Mutating a nanobody against a bacterial nucleotidyltransferase

This site on a bacterial nucleotidyltransferase mixes hydrophobic side chains with acidic groups and exposed backbone, spread over helices, strands and loops. A binder has to cover the greasy parts while leaving each polar group either a hydrogen-bond partner or access to water.

Target sequence: METQISEQIETLVNKLKEKFNVRQVFIFGSQAYGKPDGESDIDLCVITDLKNKRKIDIIRDIRRELIDLISSPIDILVYTEKEFNERADLRSTLEYKILLDGTKVYG

Starting nanobody (VHH): QLQLVESGGGLVQAGGSMRLSCAASGSFNTIETGWHRQAPGKQRELVAAIVLSSIQYDDSVKGRFTISRDNTKNTVYLQMNSLKVEDTAVYYCARKVIRGNRLYHYWGQGTQVTVSS

Predicted starting complex, target first:
């Protein structure tokens, strides 16, 4: 079980690199922030060039690629690089916490 | 429950070398394993990490420190060369694992590294 979800994450990263031309990908747990030995649900943060697409369309396309790979619910956040960096400069934001505590699995 | 035990810290002269070890009790699928450090009065900062199949270093240690892993011993190492006084800190090993649909964060208790001039 544990091996299966880890293999799914590696496959997910490879698909994001190849099919969505992403710049960075983070995995984070929004519920585990600031707690030693914490546990959390898994969230995915994708930084990409929108290329005239809406975020909701990119999220839908990513979910479609993942539907057969991941059996558990995963929240997906999508940002442009500029948008993410601007928000992450503010210490009270989720984006700041993603930079500080998230796991950069690509970029 | 995963437990992490650091070893190898101590006192070393500037310019010297030291190797830290972090043994893990338990076998889990790891997405990140690495080392953080905290100097007195400062926030804990990333030093080096193995994330899936790639390695990341803080710019201040690049070229001087090397992280490696021995999967047969379930142990992660930090080889520290060309040590500087500013490398003085408590070094913590850390590991992030995914099990089921949950993310788990584990930390060691830390080992002191002191670099004297």
């Amino acid at each position: 079980m544990e091996t299966q979800i880890s293999e799914q994450i590696e496959t997910l990263v490879n698909k994001l690199k190849e099919k969505f031309n992403v710049r960075q990908v983070f995995i984070f747990g929004s519920q585990a922030y600031g707690k030693p030995d914490g546990e959390s649900d898994i969230d995915l943060c994708v930084i990409t060039d929108l290329k005239n697409k809406r975020k909701i369309d990119i999220i839908r396309d990513i979910r479609r690629e993942l539907i057969d790979l991941i059996s558990s619910p995963i929240d997906i956040l999508v940002y442009t690089e500029k948008e993410f960096n601007e928000r992450a400069d503010l210490r009270s934001t989720l984006e700041y916490k993603i930079l500080l505590d998230g796991t950069k699995v690509y970029g | 429950q995963l437990q992490l035990v650091e070893s190898g810290g101590g006192l070393v002269q500037a310019g010297g070398s030291m190797r830290l070890s972090c043994a893990a009790s338990g076998s889990f699928n790891t997405i990140e394993t690495g080392w953080h450090r905290q100097a007195p009065g400062k926030q804990r900062e990333l030093v080096a990490a193995i994330v899936l199949s790639s390695i990341q270093y803080d710019d201040s240690v690049k070229g001087r420190f090397t992280i490696s892993r021995d999967n047969t011993k379930n142990t992660v190492y930090l080889q520290m060369n060309s040590l500087k006084v500013e490398d003085t800190a408590v070094y913590y090993c850390a590991r992030k694992v995914i099990r089921g649909n949950r993310l788990y964060h584990y930390w060691g208790q830390g080992t002191q590294v002191t670099v004297s001039s």

Numbering runs sequentially along each chain, not by an antibody scheme. Every structure and effect reported here is computed from a prediction of the interface, not measured. All mutations are in the nanobody, and each round is compared with the incumbent, the best design so far.

Round 1 changes N to G at position 101, in CDR3. Predicted affinity is higher, and this design becomes the incumbent. The asparagine rests against target S72, whereas glycine only grazes S72 and I42. The contacts do not explain the gain, though glycine may allow a backbone turn that seats the loop more comfortably.

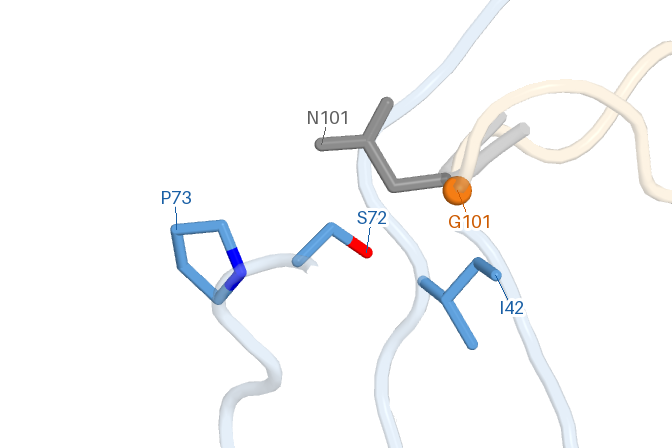
N to G at position 101 beside target I42, S72 and P73, with the old side chain gray, the new residue orange and target residues blue. These views use one predicted model apiece and draw its polar contacts as dashes; the description keeps to bonds found in a majority of the models.

Round 2 pairs H to L at position 105 with Y to R at position 106, both in CDR3. Predicted affinity is about the same, so the incumbent stays. Position 105 keeps its backbone hydrogen bond to target G38. Arginine lies against target D37, which tyrosine only brushes, and bonds to the G38 backbone. Meanwhile, binder Q56 loses its bond to the backbone of target K104, which may offset the additions.

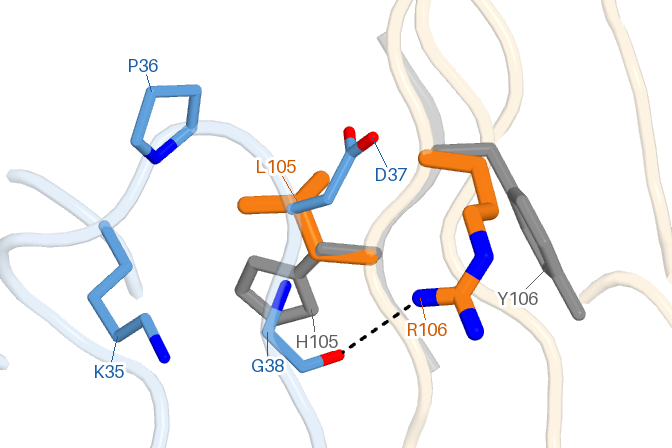
H to L at position 105 and Y to R at position 106, with target P36, D37 and G38.

Round 3 tries L to W at position 52, in CDR2. Predicted affinity is much lower, and leucine stays. It fits against target S6 and I9 on a helix and V105 on a strand. The tryptophan variant has no reliable placement on the target, plausibly because its rigid double ring is too large for that junction.

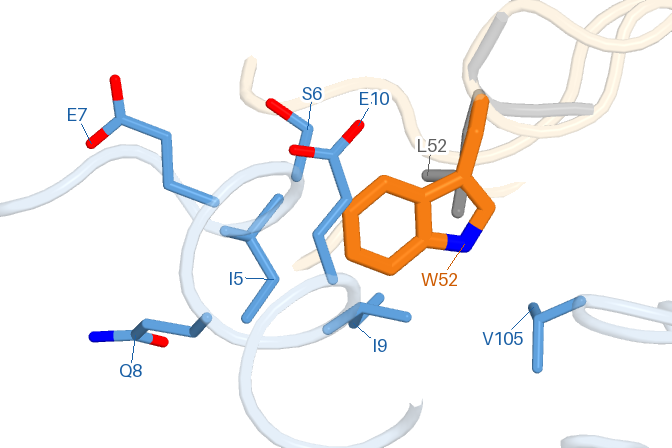
L to W at position 52, laid onto the incumbent's pose near target S6, I9, E10 and V105.

Round 4, I to A at position 31 in CDR1, gives far lower predicted affinity and is dropped. Isoleucine touches target I9 and T103, spanning helix and strand. With alanine the binding geometry is uncertain, and a lone methyl group probably cannot fill the same space.

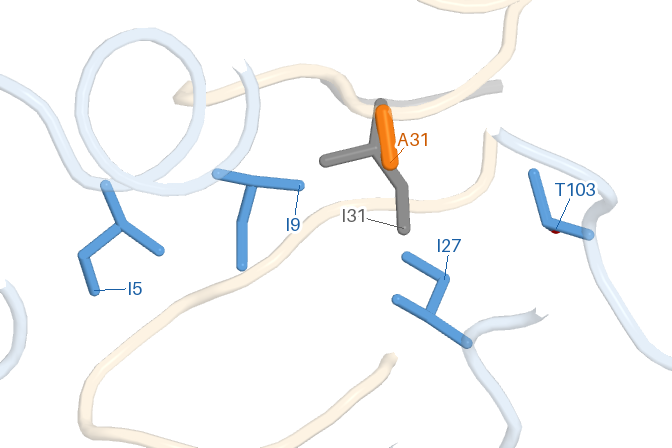
I to A at position 31, with target I5, I9, I27 and T103.

Round 5 changes R to H at position 102, in CDR3. Predicted affinity is lower, so the incumbent holds. Arginine lies along target E39 and S40 and forms salt bridges with E39 and D41. Histidine, shorter and mostly neutral, keeps only the packing against E39. It appears to give up the charge pairing without gaining anything in return.

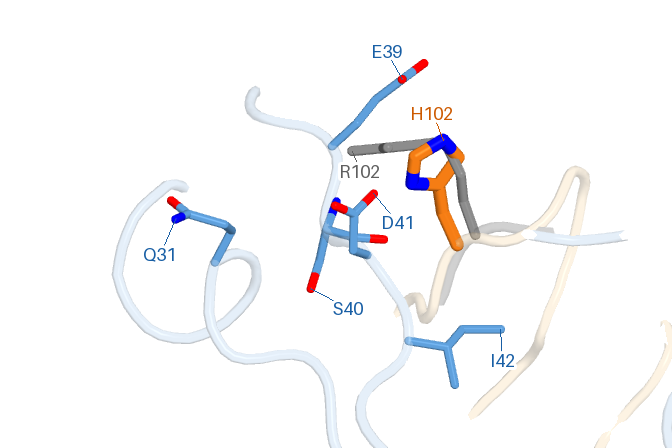
R to H at position 102, with target E39, S40 and D41.

Round 6 combines R to Y at position 102 with L to Y at position 103. The pair has lower predicted affinity and is set aside. Y102 still meets target E39 and S40, but without salt bridges. Y103 extends leucine's contact with target F28 to I27 and G29, keeping the backbone bond to S40. Elsewhere, binder S53 gains a hydrogen bond to target E10, while binder V51, Q56 and H105 lose contacts with target T103, K104 and G38, respectively. The rings may fit locally at the expense of the wider interface.

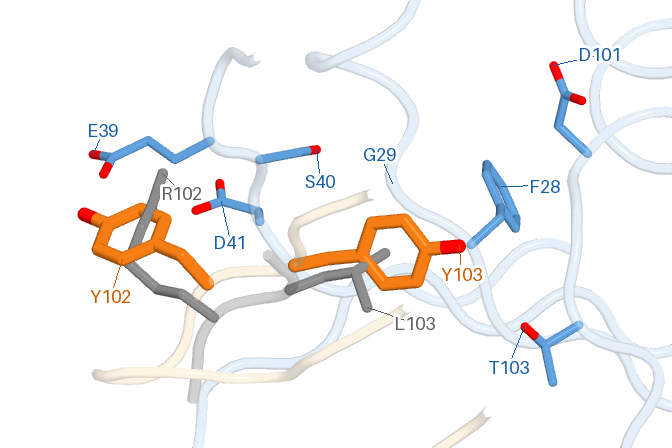
R to Y at position 102 and L to Y at position 103, with target F28, G29, E39 and S40.

Round 7 makes three mutations: E to D at position 32, R to S at position 102 and Y to N at position 104. Predicted affinity is much lower, and none is kept. In the incumbent, E32 of CDR1 hydrogen-bonds to target T103, while R102 and Y104 both meet target E39. All three replacements are shorter and may fall out of reach, but there is no dependable model of the complex to check.

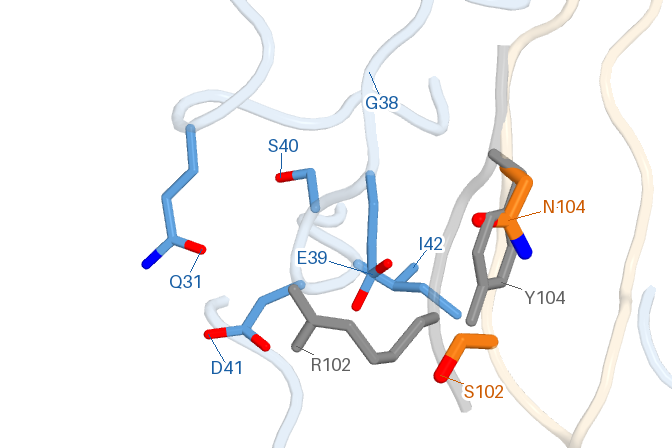
R to S at position 102 and Y to N at position 104, laid onto the incumbent's pose near target E39, S40 and D41.

Round 8 changes R to A at position 102, H to N at position 105 and Y to H at position 106. The incumbent stays, as predicted affinity is far lower. Alanine cannot reproduce arginine's salt bridges to target E39 and D41. The variant's placement is unresolved, so the fate of the other two positions' contacts, with target G38 and D37, is unknown, and the loss cannot be assigned to one mutation.

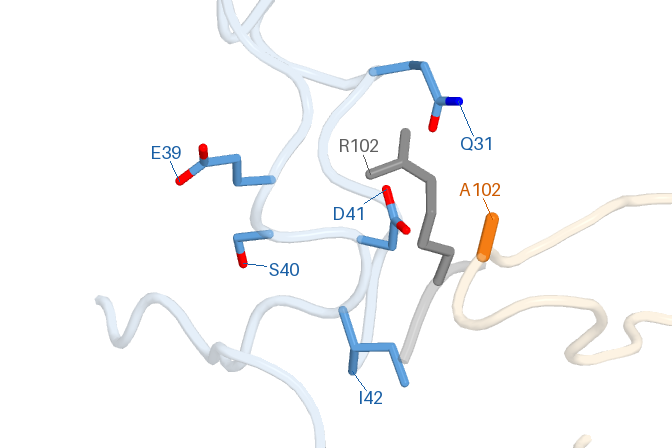
R to A at position 102, with target E39, S40 and D41.

Round 9, H to K at position 105, leaves predicted affinity essentially unchanged and is not carried forward. Lysine makes the same backbone-to-backbone hydrogen bond with target G38 as histidine and leucine do. This suggests that the main chain matters more here than the side chain.

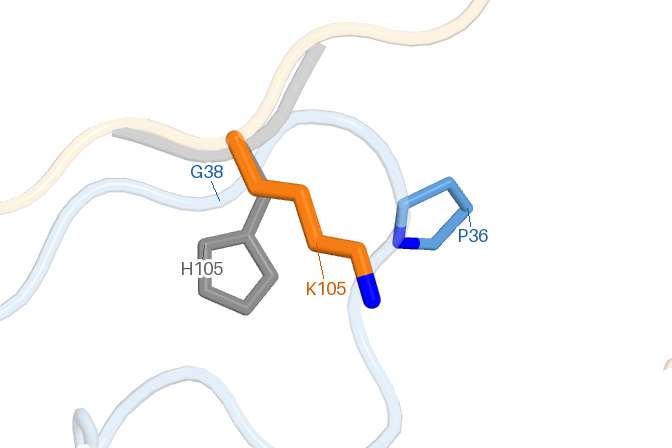
H to K at position 105, with target P36 and G38.

Round 10 joins V to D at position 51, in CDR2, with H to L at position 105. Predicted affinity is much lower, and both are discarded. Valine sits against target T103 and V105, and the variant has no trustworthy bound geometry. Because L105 is tolerated in round 2, with its bond to target G38 intact, suspicion falls on aspartate: burying a charge against a largely nonpolar surface is costly.

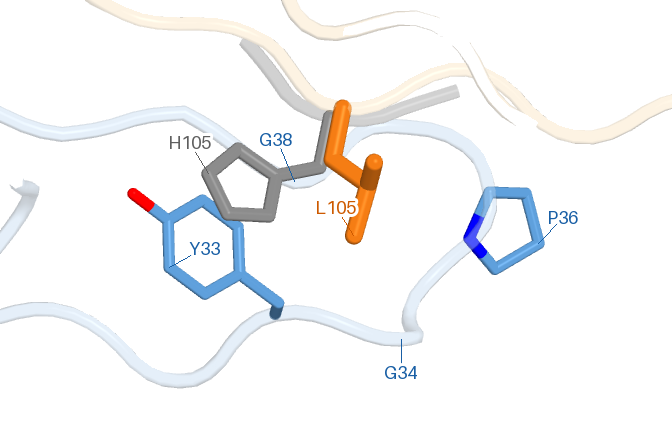
H to L at position 105, with target Y33, G34, P36 and G38.

Round 11 brings E to Q at position 32, K to S at position 96 and Y to H at position 104. Together they give far lower predicted affinity, and the incumbent stands. Binder E32 and K96 both hydrogen-bond to target T103, with the lysine also reaching the backbone of target D101, while binder Y104 leans on target E39. The variant cannot be placed with confidence. Serine is probably too short to stand in for lysine, though its effect is not isolated.

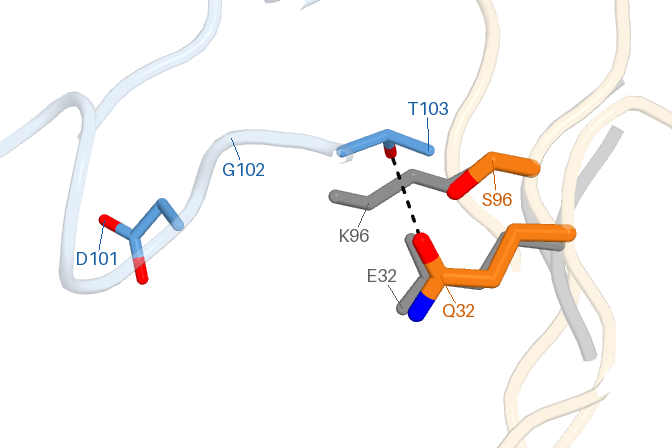
E to Q at position 32 and K to S at position 96, with target D101, G102 and T103.

Round 12 changes N to D at position 29, I to L at position 31 and I to L at position 55. Predicted affinity is higher, and all three enter the incumbent. In CDR1, asparagine touches only target I5, whereas aspartate meets E2, T3 and I5 and hydrogen-bonds to the backbone of I5 and S6. A helix begins here, and its free backbone NH groups should suit a carboxylate. L31 keeps target T103 and trades I9 for I27, while position 55, in CDR2, makes no consistent contact either way. Helix capping is an attractive explanation, but the mutations share the credit.

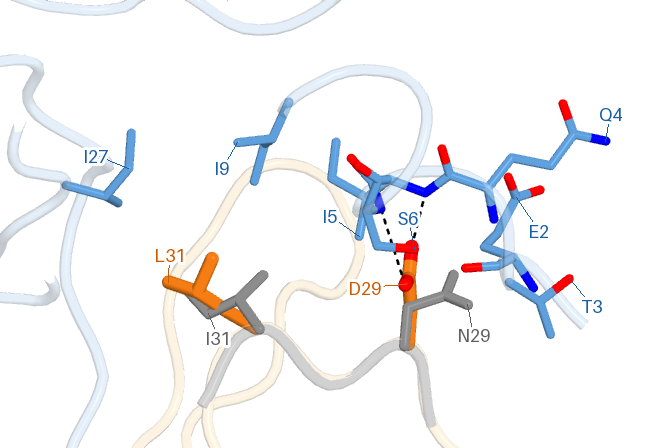
N to D at position 29 and I to L at position 31, with target E2, T3, I5, S6, I9 and I27.

Round 13 tries D to L at position 29. Predicted affinity comes out lower, so aspartate remains. Leucine still touches target E2 and I5 but loses the bonds to the backbone of I5 and S6. New contacts from binder T30, L52 and W107 to target E2, I9 and P36, respectively, do not make up the difference. This supports a polar cap at the start of the helix.

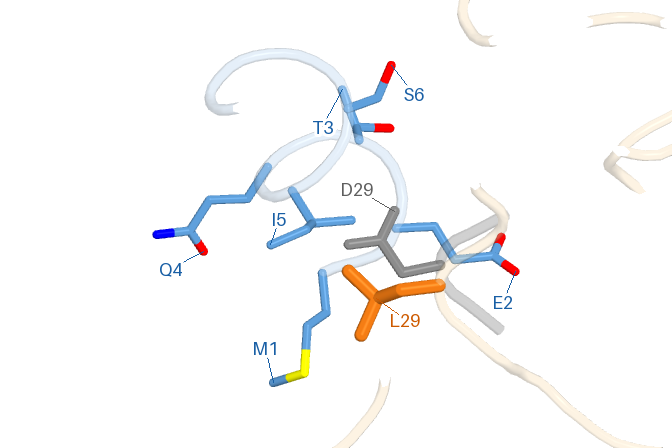
D to L at position 29, with target E2, Q4, I5 and S6.

Round 14 changes E to R at position 32. Predicted affinity holds roughly level, and glutamate is retained. Arginine stays against target T103 without the hydrogen bond. The nanobody shifts, bringing its I98 onto target S6 and its L103 onto target I42, while D29 loses its packing against target I5. Tolerance of a charge reversal suggests that the acid is not essential.

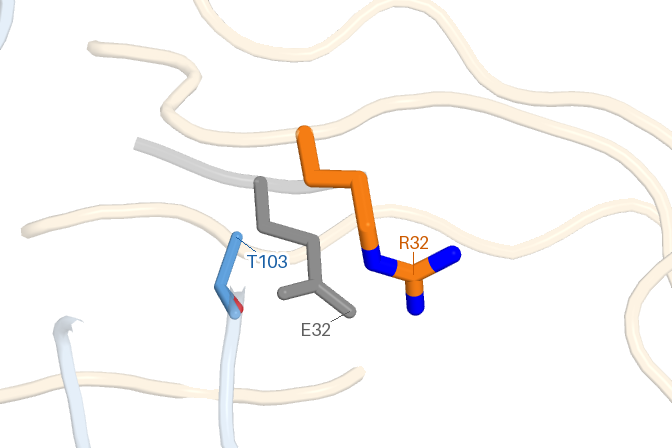
E to R at position 32, with target T103.

Round 15 combines R to I at position 99 with R to F at position 102, both in CDR3. Predicted affinity is higher, making this the new incumbent. Position 99 has no stable target contact before or after. Phenylalanine gives up the salt bridges and rests on target D41. As the nanobody repositions, its I98 gains target S6, its D29 and Y104 stop packing against target I5 and E39, and its L103 loses the backbone bond to target S40. These contacts do not readily explain the gain, but the salt bridges appear dispensable in this arrangement.

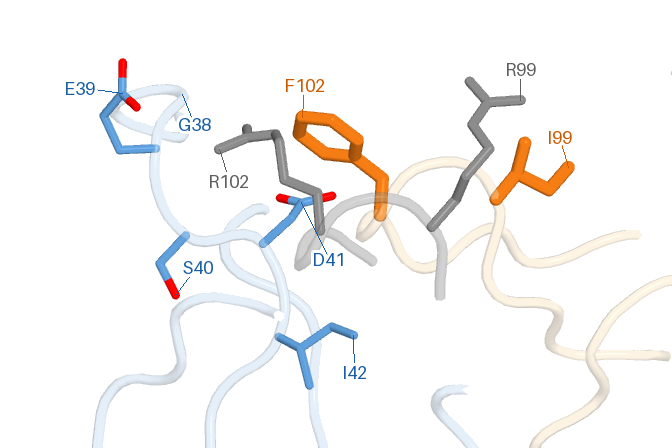
R to I at position 99 and R to F at position 102, with target E39, S40 and D41.

Round 16 changes L to W at position 31, L to Y at position 52 and F to K at position 102. Much lower predicted affinity rules the set out. In the incumbent, L31 meets target I27 and T103, L52 meets target S6, E10 and V105, and F102 meets target D41. No convincing complex emerges for the variant. Crowding by the new rings would agree with round 3, although lysine may also contribute.

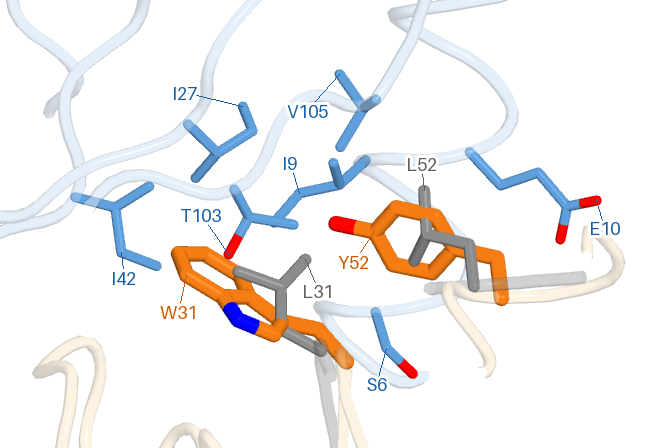
L to W at position 31 and L to Y at position 52, with target S6, E10, I27, T103 and V105.

Round 17 pairs L to N at position 52 with S to K at position 53. Predicted affinity is far lower, and neither is kept. Asparagine retains target S6 but loses E10 and V105. Lysine forfeits serine's hydrogen bond to target E10 and, despite its opposite charge, finds no lasting partner. The nanobody moves, adding some packing through D29, L31 and F102, but D29 loses its contact with target Q4 and its bonds to S6. Disturbing CDR2 thus seems to loosen the helix cap too.

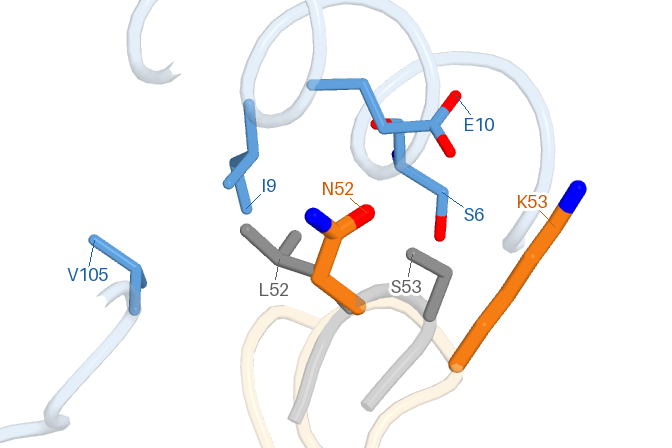
L to N at position 52 and S to K at position 53, with target S6, I9, E10 and V105.

Round 18, L to W at position 103, has lower predicted affinity, so leucine stays. Leucine contacts only target F28, whereas tryptophan covers I27, F28 and G29 and restores the backbone bond to S40. Binder F102 also gains target S40. The added contacts do not account for the decline, though a large ring may carry a cost in strain, as it may in round 6.

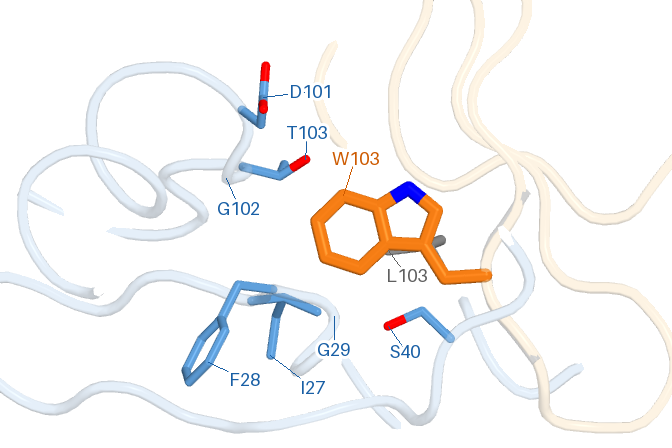
L to W at position 103, with target I27, F28, G29 and S40.

The best design is the incumbent from round 15, with a confidently modelled interface and much higher predicted affinity than the start. It carries N to D at position 29, I to L at positions 31 and 55, R to I at position 99, N to G at position 101 and R to F at position 102.

Final nanobody: QLQLVESGGGLVQAGGSMRLSCAASGSFDTLETGWHRQAPGKQRELVAAIVLSSLQYDDSVKGRFTISRDNTKNTVYLQMNSLKVEDTAVYYCARKVIIGGFLYHYWGQGTQVTVSS

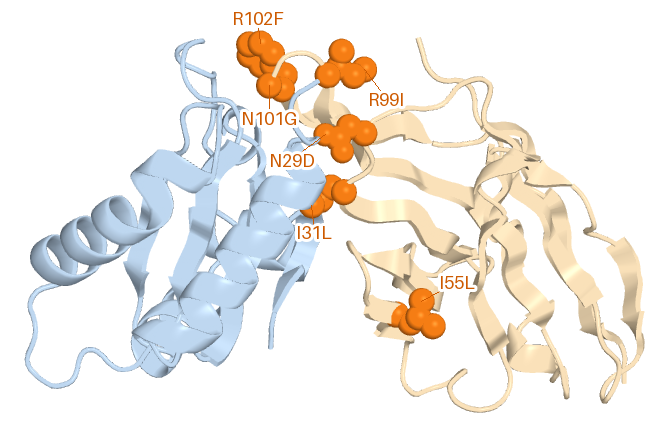
The final complex, with the target pale blue, the nanobody pale orange and the side chains that differ from the start as orange spheres.

For this target, the predictions favor a hydrogen-bond acceptor such as aspartate at binder position 29, facing the start of the helix. They favor medium-sized aliphatic side chains at binder positions 31, 51 and 52, against that helix and the strand carrying target T103 and V105. Binder I98 and L103 extend the hydrophobic cover to target I5, I42 and F28. Around these, binder S53 bonds to target E10, and binder E32, Q56 and K96 bond along target residues 101 to 104, though none of these bonds is shown to be essential alone.

In CDR3, the predictions favor glycine at position 101, and phenylalanine at 102 together with isoleucine at 99, while position 105 tolerates varied side chains. They disfavor alanine at 31, leucine at 29, histidine at 102, large rings at 52 or 103, and probably a charge at 51 or a polar side chain at 52. Extra contacts alone are a poor guide to higher predicted affinity.